The target is a DUF971 domain-containing protein from an Ignavibacteria bacterium.

Target sequence: MLPTSIKIVEKDYLKIEWKDNNVSLIKLSTLRHNCPCALCASEKENRGDKYFPIYSVEELTISNINIIGNYALGITWKDGHNTGIYEFGYLKKIDNSKST

Starting nanobody, numbered sequentially along the chain: QVQLQESGGGLVQPGGSLRLSCAASGSIFGINNMGWYRQAPGKQREQVATINYDGSTDYADSVKGRFTISRDNAKNTVYLQMNSLKPEDTAVYYCNAWLRLSPYDIVYSWGQGTQVTVSS

All structures and binding effects here are computed predictions, not laboratory measurements.

Judge the candidate with the binder's Trp98 to Leu, in CDR3: does predicted binding drop?

Prediction: Yes, sharply. In the starting design, our baseline, Trp98 rests against the target's Pro3, Thr4 and Ile67. With Leu, no reliable binding arrangement emerges, perhaps because the smaller side chain cannot span that patch.

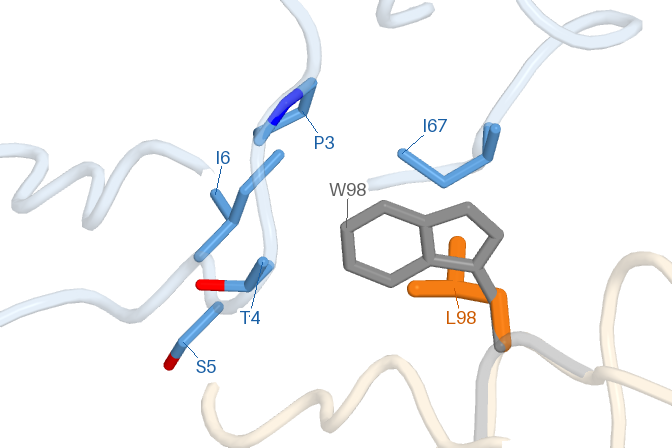
Trp98 to Leu, overlaid on the earlier pose near target Pro3, Thr4 and Ile67, with the old side chain gray, the new orange and target residues blue. Throughout, dashed lines are the polar contacts of just the one model drawn; the text goes by what most predictions agree on, which may be fewer bonds.

Are Asn33 to Val in CDR1 and Trp98 to Ile likely to make the binder stickier?

Prediction: No, likely far less sticky. Asn33 hydrogen-bonds to the target backbone at Ile67 and Gly69, which Val's side chain cannot do, and Ile lacks Trp's broad ring. The candidate finds no convincing pose, and either edit could be responsible.

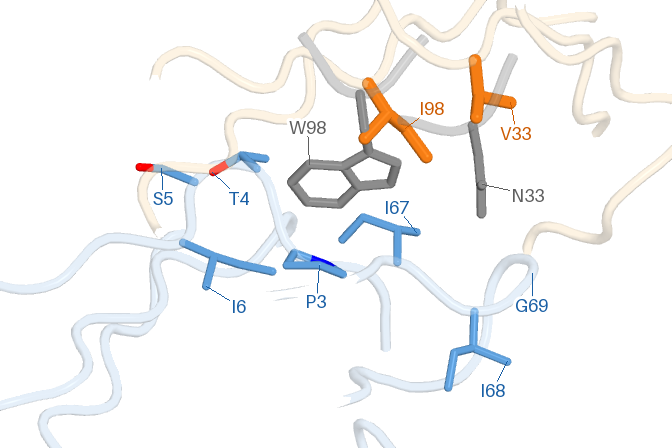
Trp98 to Ile and Asn33 to Val, with target Pro3, Thr4, Ile67 and Gly69.

Following Asn32 to Phe in CDR1 and Asp105 to Ser in CDR3, how does the binder compare with the baseline?

Prediction: It binds much worse. Asn32 hydrogen-bonds to the target's Asn66 and Ile67 backbone, while Asp105 lies against target Lys7. The edits remove an amide and a negative charge together, leaving the placement uncertain.

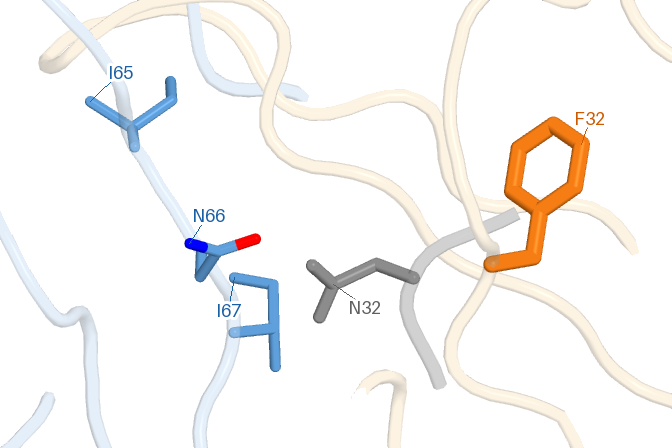
Asn32 to Phe, overlaid on the earlier pose beside target Ile65, Asn66 and Ile67.

Would Asn32 to Leu with Asn33 to Ala tighten or loosen the modelled grip?

Prediction: Neither, likely. Leu32 only grazes the target's Ile65, Asn66 and Ile67, and Ala33 makes no lasting contact. The lost CDR1 hydrogen bonds therefore seem dispensable. The baseline stays.

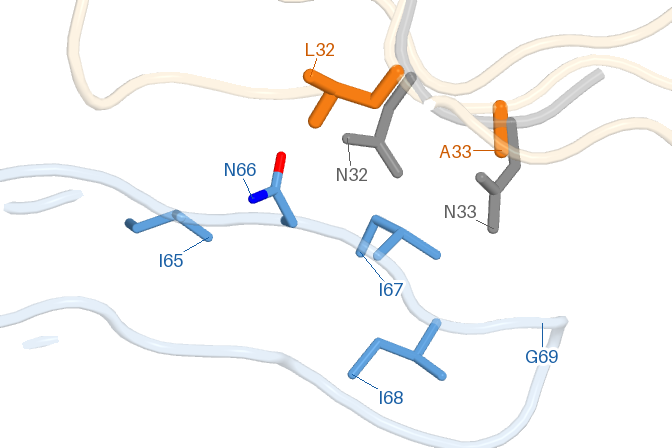
Asn32 to Leu and Asn33 to Ala, along target Ile65 through Gly69.

Is the candidate with Asn52 to Asp, in CDR2, worse at binding than the baseline?

Prediction: No, they're comparable. Asn52 just brushes target Gly69, whereas Asp hydrogen-bonds to its backbone. However, the binder's Asn32 loses its bond to target Asn66, possibly offsetting the gain. The edit is not kept.

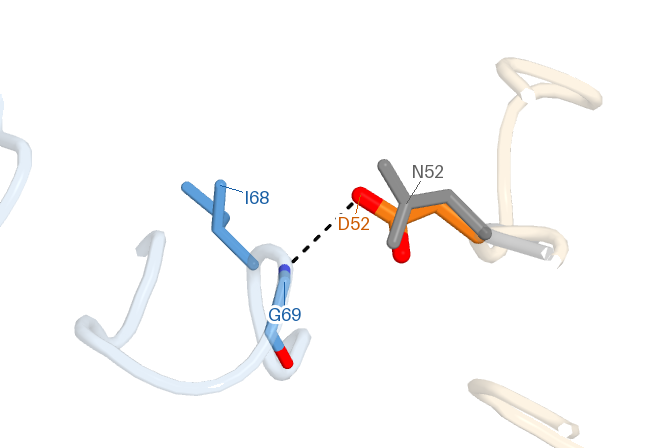
Asn52 to Asp, beside target Ile68 and Gly69.

Label Asn32 to Leu with Trp98 to Leu as a predicted gain, loss or neutral change.

Prediction: A large loss. Both the amide facing target Asn66 and the ring covering target Pro3, Thr4 and Ile67 are gone, and no dependable pose remains. Leu98 alone did the same, so it probably suffices to explain this.

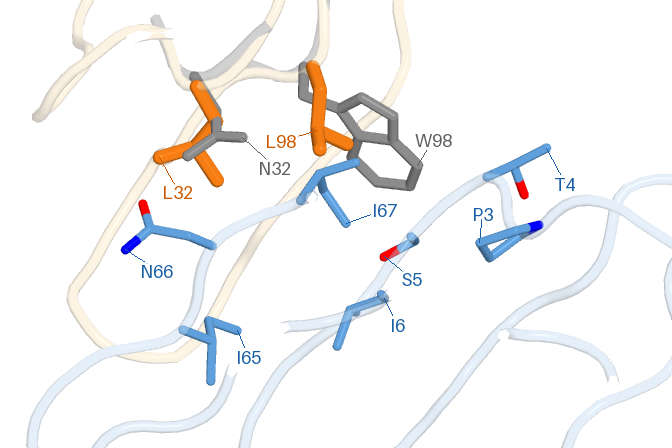
Trp98 to Leu and Asn32 to Leu, overlaid on the earlier pose near target Pro3, Thr4, Asn66 and Ile67.

Judge Pro103 to Thr with Tyr108 to Phe, both in CDR3: does predicted binding drop?

Prediction: No, it climbs. Pro103 skims target Asn64, and Thr also skims Ser63 and Ile65. Phe108 keeps Tyr's packing and backbone hydrogen bond with target Thr4, so the hydroxyl appears unnecessary. The binder's Trp98 gains contact with target Ser5. Neither edit can be credited alone, and both enter the new baseline.

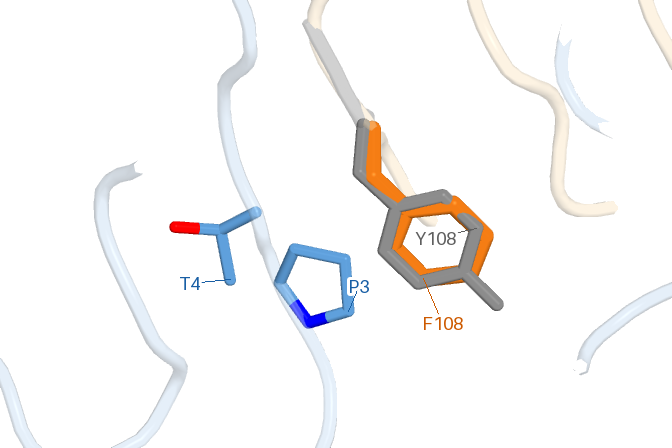
Tyr108 to Phe, beside target Pro3 and Thr4.

Is Arg100 to His, in CDR3, likely to make the binder stickier?

Prediction: No, likely much less sticky. Arg100 hydrogen-bonds to the target's Asn66 and Ile65 backbone, while His hardly reaches Ile65. Arginine's length and hydrogen-bond donors probably suit this site.

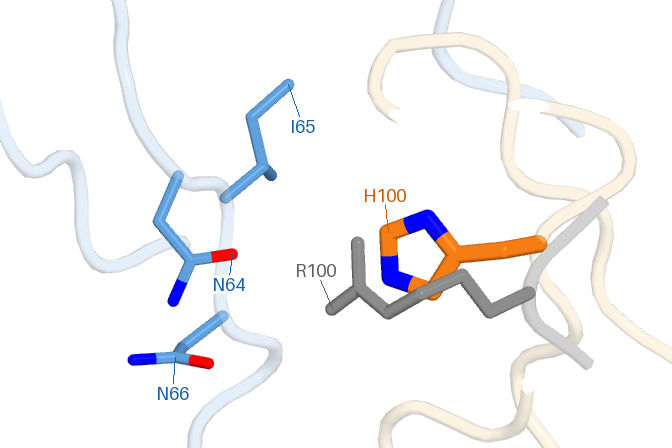
Arg100 to His, near target Asn64, Ile65 and Asn66.

Following Asp105 to Ile and Ile106 to Gly in CDR3, how does the binder compare with the baseline?

Prediction: It binds far worse, and in a different pose. Position 105 loses touch with target Lys7. Ile106 packs against the target's Ile6, Ile65 and Ile67, but Gly has no side chain to offer, and its backbone pairs with Ile8 instead of Ile6. Losing that hydrophobic anchor may contribute.

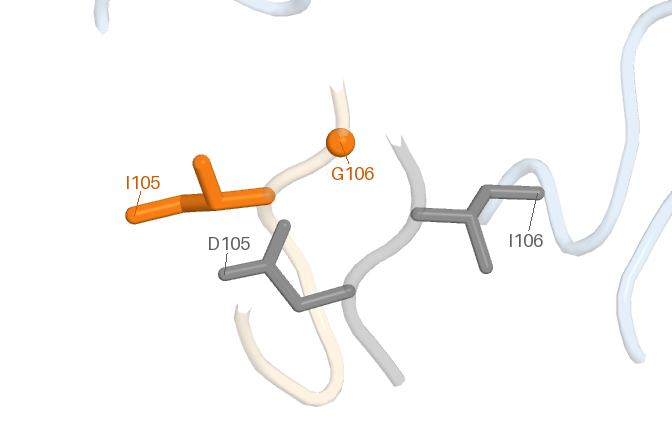
Ile106 to Gly and Asp105 to Ile, with the old binder overlaid on the new pose and no target residue near enough to draw.

Would Asn52 to Gln with Tyr104 to Gly, in CDR3, tighten or loosen the modelled grip?

Prediction: Loosen it greatly, leaving no trustworthy pose. Asn52 is marginal to the interface, but Tyr104 pairs backbones with target Ile8 and leans on Ile8 and Ser63. Trading its ring for flexible Gly is the likelier cause, though this is not isolated.

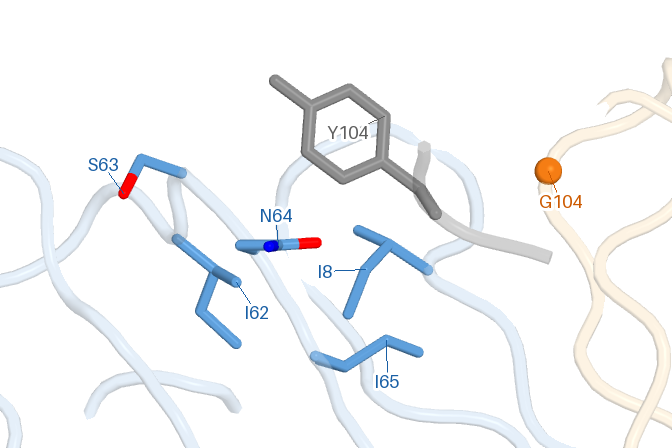
Tyr104 to Gly, overlaid on the earlier pose near target Ile8, Ile62 and Ser63.

On the current baseline, is the Trp98 to Leu candidate worse at binding?

Prediction: Yes, far worse. Trp covers the target's Pro3 through Ile6 and Ile67, whereas Leu retains only Ile67. The binder shifts, and Asn32 and Asn33 lose their hydrogen bonds to the target backbone. New packing by Phe108 on target Ile6 and Ile67 does not compensate.

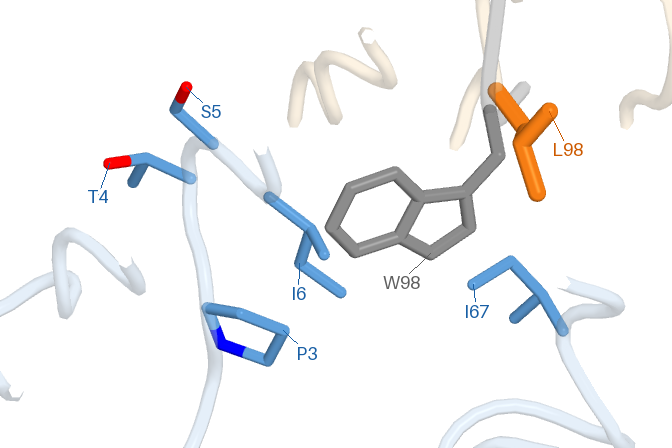
Trp98 to Leu, with target Pro3 through Ile6 and Ile67.

Label Asn32 to Met as a predicted gain, loss or neutral change.

Prediction: Neutral. Met abandons Asn's contacts with target Asn66 and Ile67, and the pose shifts, costing contacts from the binder's Asn33 and Tyr53. Framework residues may compensate, as Arg45 meets target Leu2 and Gln47 meets target Gly69 and Asn70. The baseline stays.

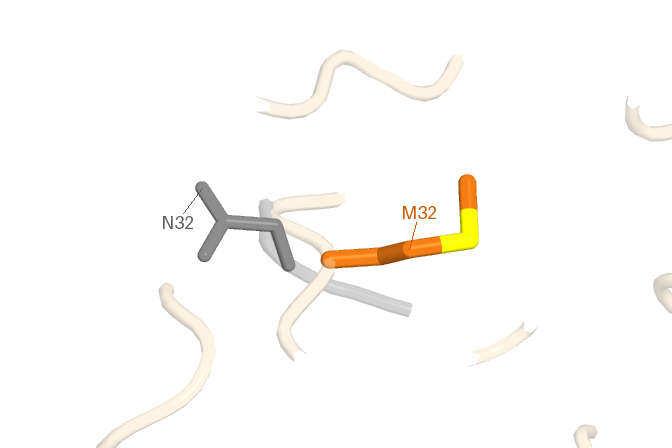
Asn32 to Met, with the old binder overlaid on the new pose and no target residue near enough to draw.

Judge Asp105 to Gln: does predicted binding drop?

Prediction: No, it holds steady. Gln lies against target Lys7 as Asp does, suggesting the charge is optional. The binder's Asn33 loses its bond to target Ile67, and Ile106 its packing on target Ile6, without evident cost. Asp is retained.

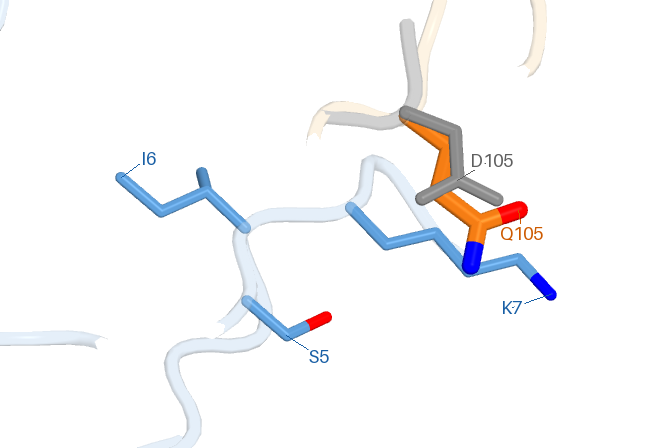
Asp105 to Gln, beside target Ser5, Ile6 and Lys7.

Are Trp98 to Ile and Ile106 to Thr likely to make the binder stickier?

Prediction: No, likely far less sticky, with no credible pose. Both original residues pack against target Ile6 and Ile67. Shrinking both, and making one polar, plausibly leaves this greasy patch poorly covered.

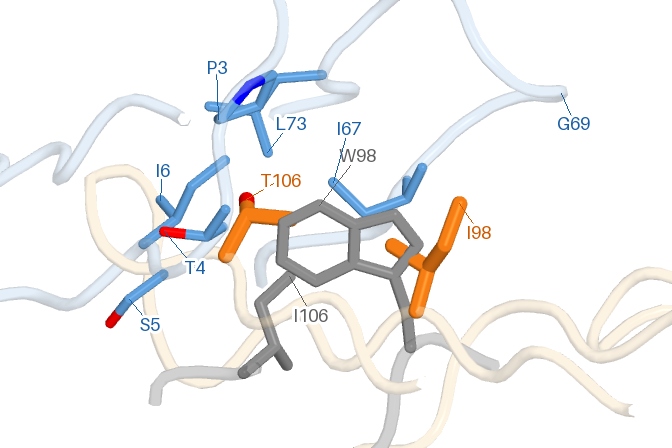
Trp98 to Ile and Ile106 to Thr, overlaid on the earlier pose near target Pro3, Ile6 and Ile67.

Following Thr103 to Asp, how does the binder compare with the baseline?

Prediction: It binds worse. Thr lightly touches the target's Ser63, Asn64 and Ile65, and Asp only the latter two. Such faint contacts explain little, though none of these neighbours can balance a negative charge.

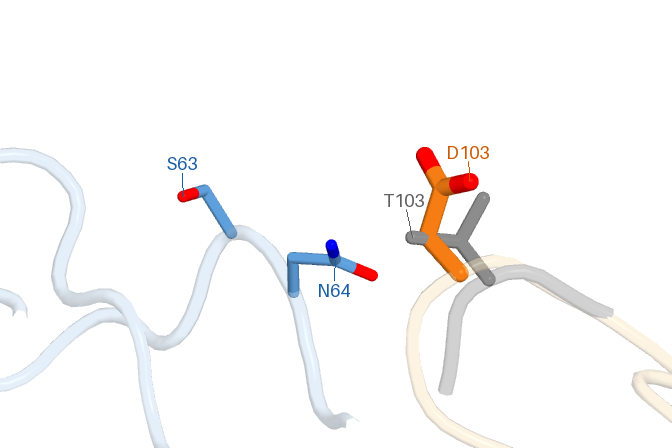
Thr103 to Asp, near target Ser63 and Asn64.

Would Ile106 to Met tighten or loosen the modelled grip?

Prediction: Neither, likely. Met preserves the backbone bond with target Ile6 and the packing on Ile65 and Ile67, while its side chain trades Ile6 for Asn66. Another sizeable hydrophobic residue seems acceptable, but the baseline stays.

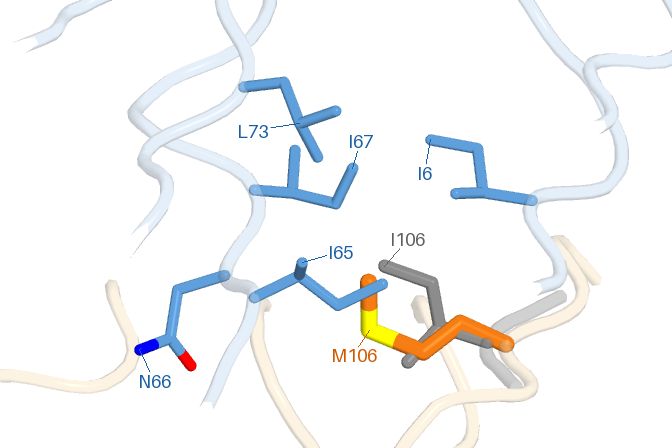
Ile106 to Met, among target Ile6, Ile65, Asn66 and Ile67.

Is the Ile106 to Leu candidate worse at binding than the baseline?

Prediction: No, it's better, and becomes the baseline. Leu also keeps the backbone bond and trades packing on target Ile6 for Asn66, alongside Ile65 and Ile67. Met has the same partners, so contacts alone cannot explain the gain. Leu's branched shape may simply fit more snugly.

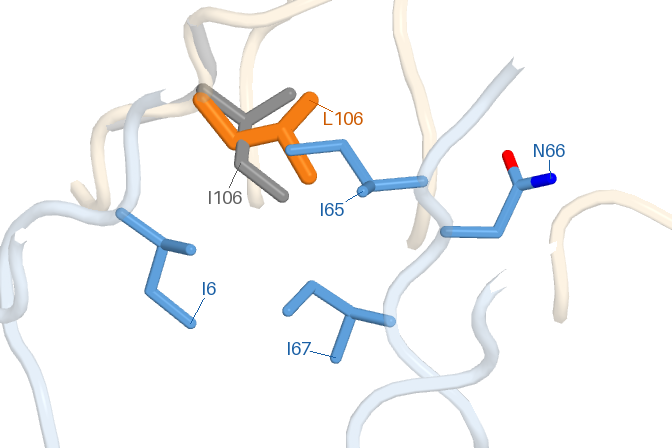
Ile106 to Leu, among target Ile6, Ile65, Asn66 and Ile67.

Label Trp98 to Phe as a predicted gain, loss or neutral change.

Prediction: Loss. Phe holds the target's Pro3 and Ile67 but gives up Thr4, Ser5 and Ile6. The binder's Asn32, Asn33 and Leu106 also lose contacts. Aromatic character alone seems insufficient without Trp's breadth.

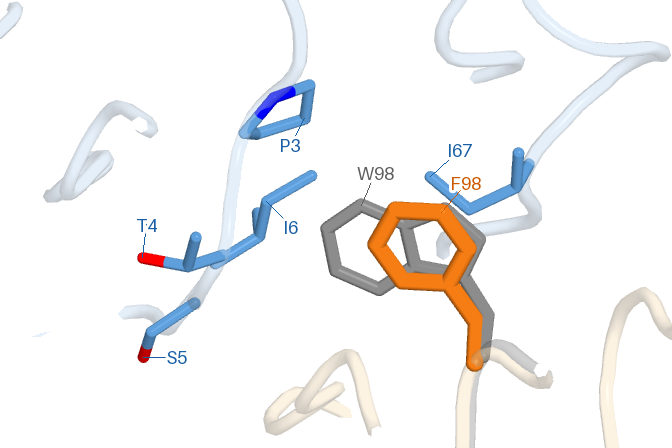
Trp98 to Phe, with target Pro3 through Ile6 and Ile67.

The best design carries Pro103 to Thr, Ile106 to Leu and Tyr108 to Phe. It is predicted to bind far better than the start, with moderate confidence in its interface.

Final sequence: QVQLQESGGGLVQPGGSLRLSCAASGSIFGINNMGWYRQAPGKQREQVATINYDGSTDYADSVKGRFTISRDNAKNTVYLQMNSLKPEDTAVYYCNAWLRLSTYDLVFSWGQGTQVTVSS

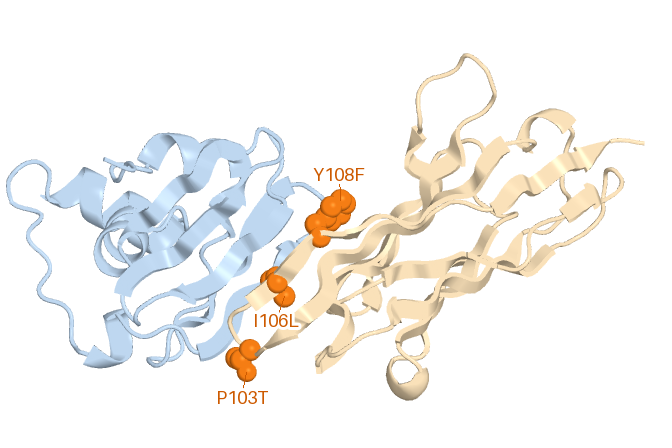
The final complex, with the target pale blue, the binder pale orange and the side chains changed from the start as orange spheres.

For this target, the predictions favor a CDR3 whose backbone at positions 104, 106 and 108 pairs with the target's Ile8, Ile6 and Thr4. They favor broad Trp98 over the target's Pro3 through Ile6 and Ile67, long Arg100 bonding to its Asn64 through Asn66, and a sizeable hydrophobic residue at 106, preferably Leu, against its Ile65 and Ile67. Thr103 and Phe108 are supported as a pair, and Tyr104 is probably worth keeping.

Binder positions 32, 33, 52 and 105 tolerate some substitutions despite their polar contacts, including the final design's salt bridge from Asp105 to target Lys7. The predictions argue against smaller residues at 98, His at 100 and Asp at 103 and, from combined edits only, against Gly at 104 and Gly or Thr at 106.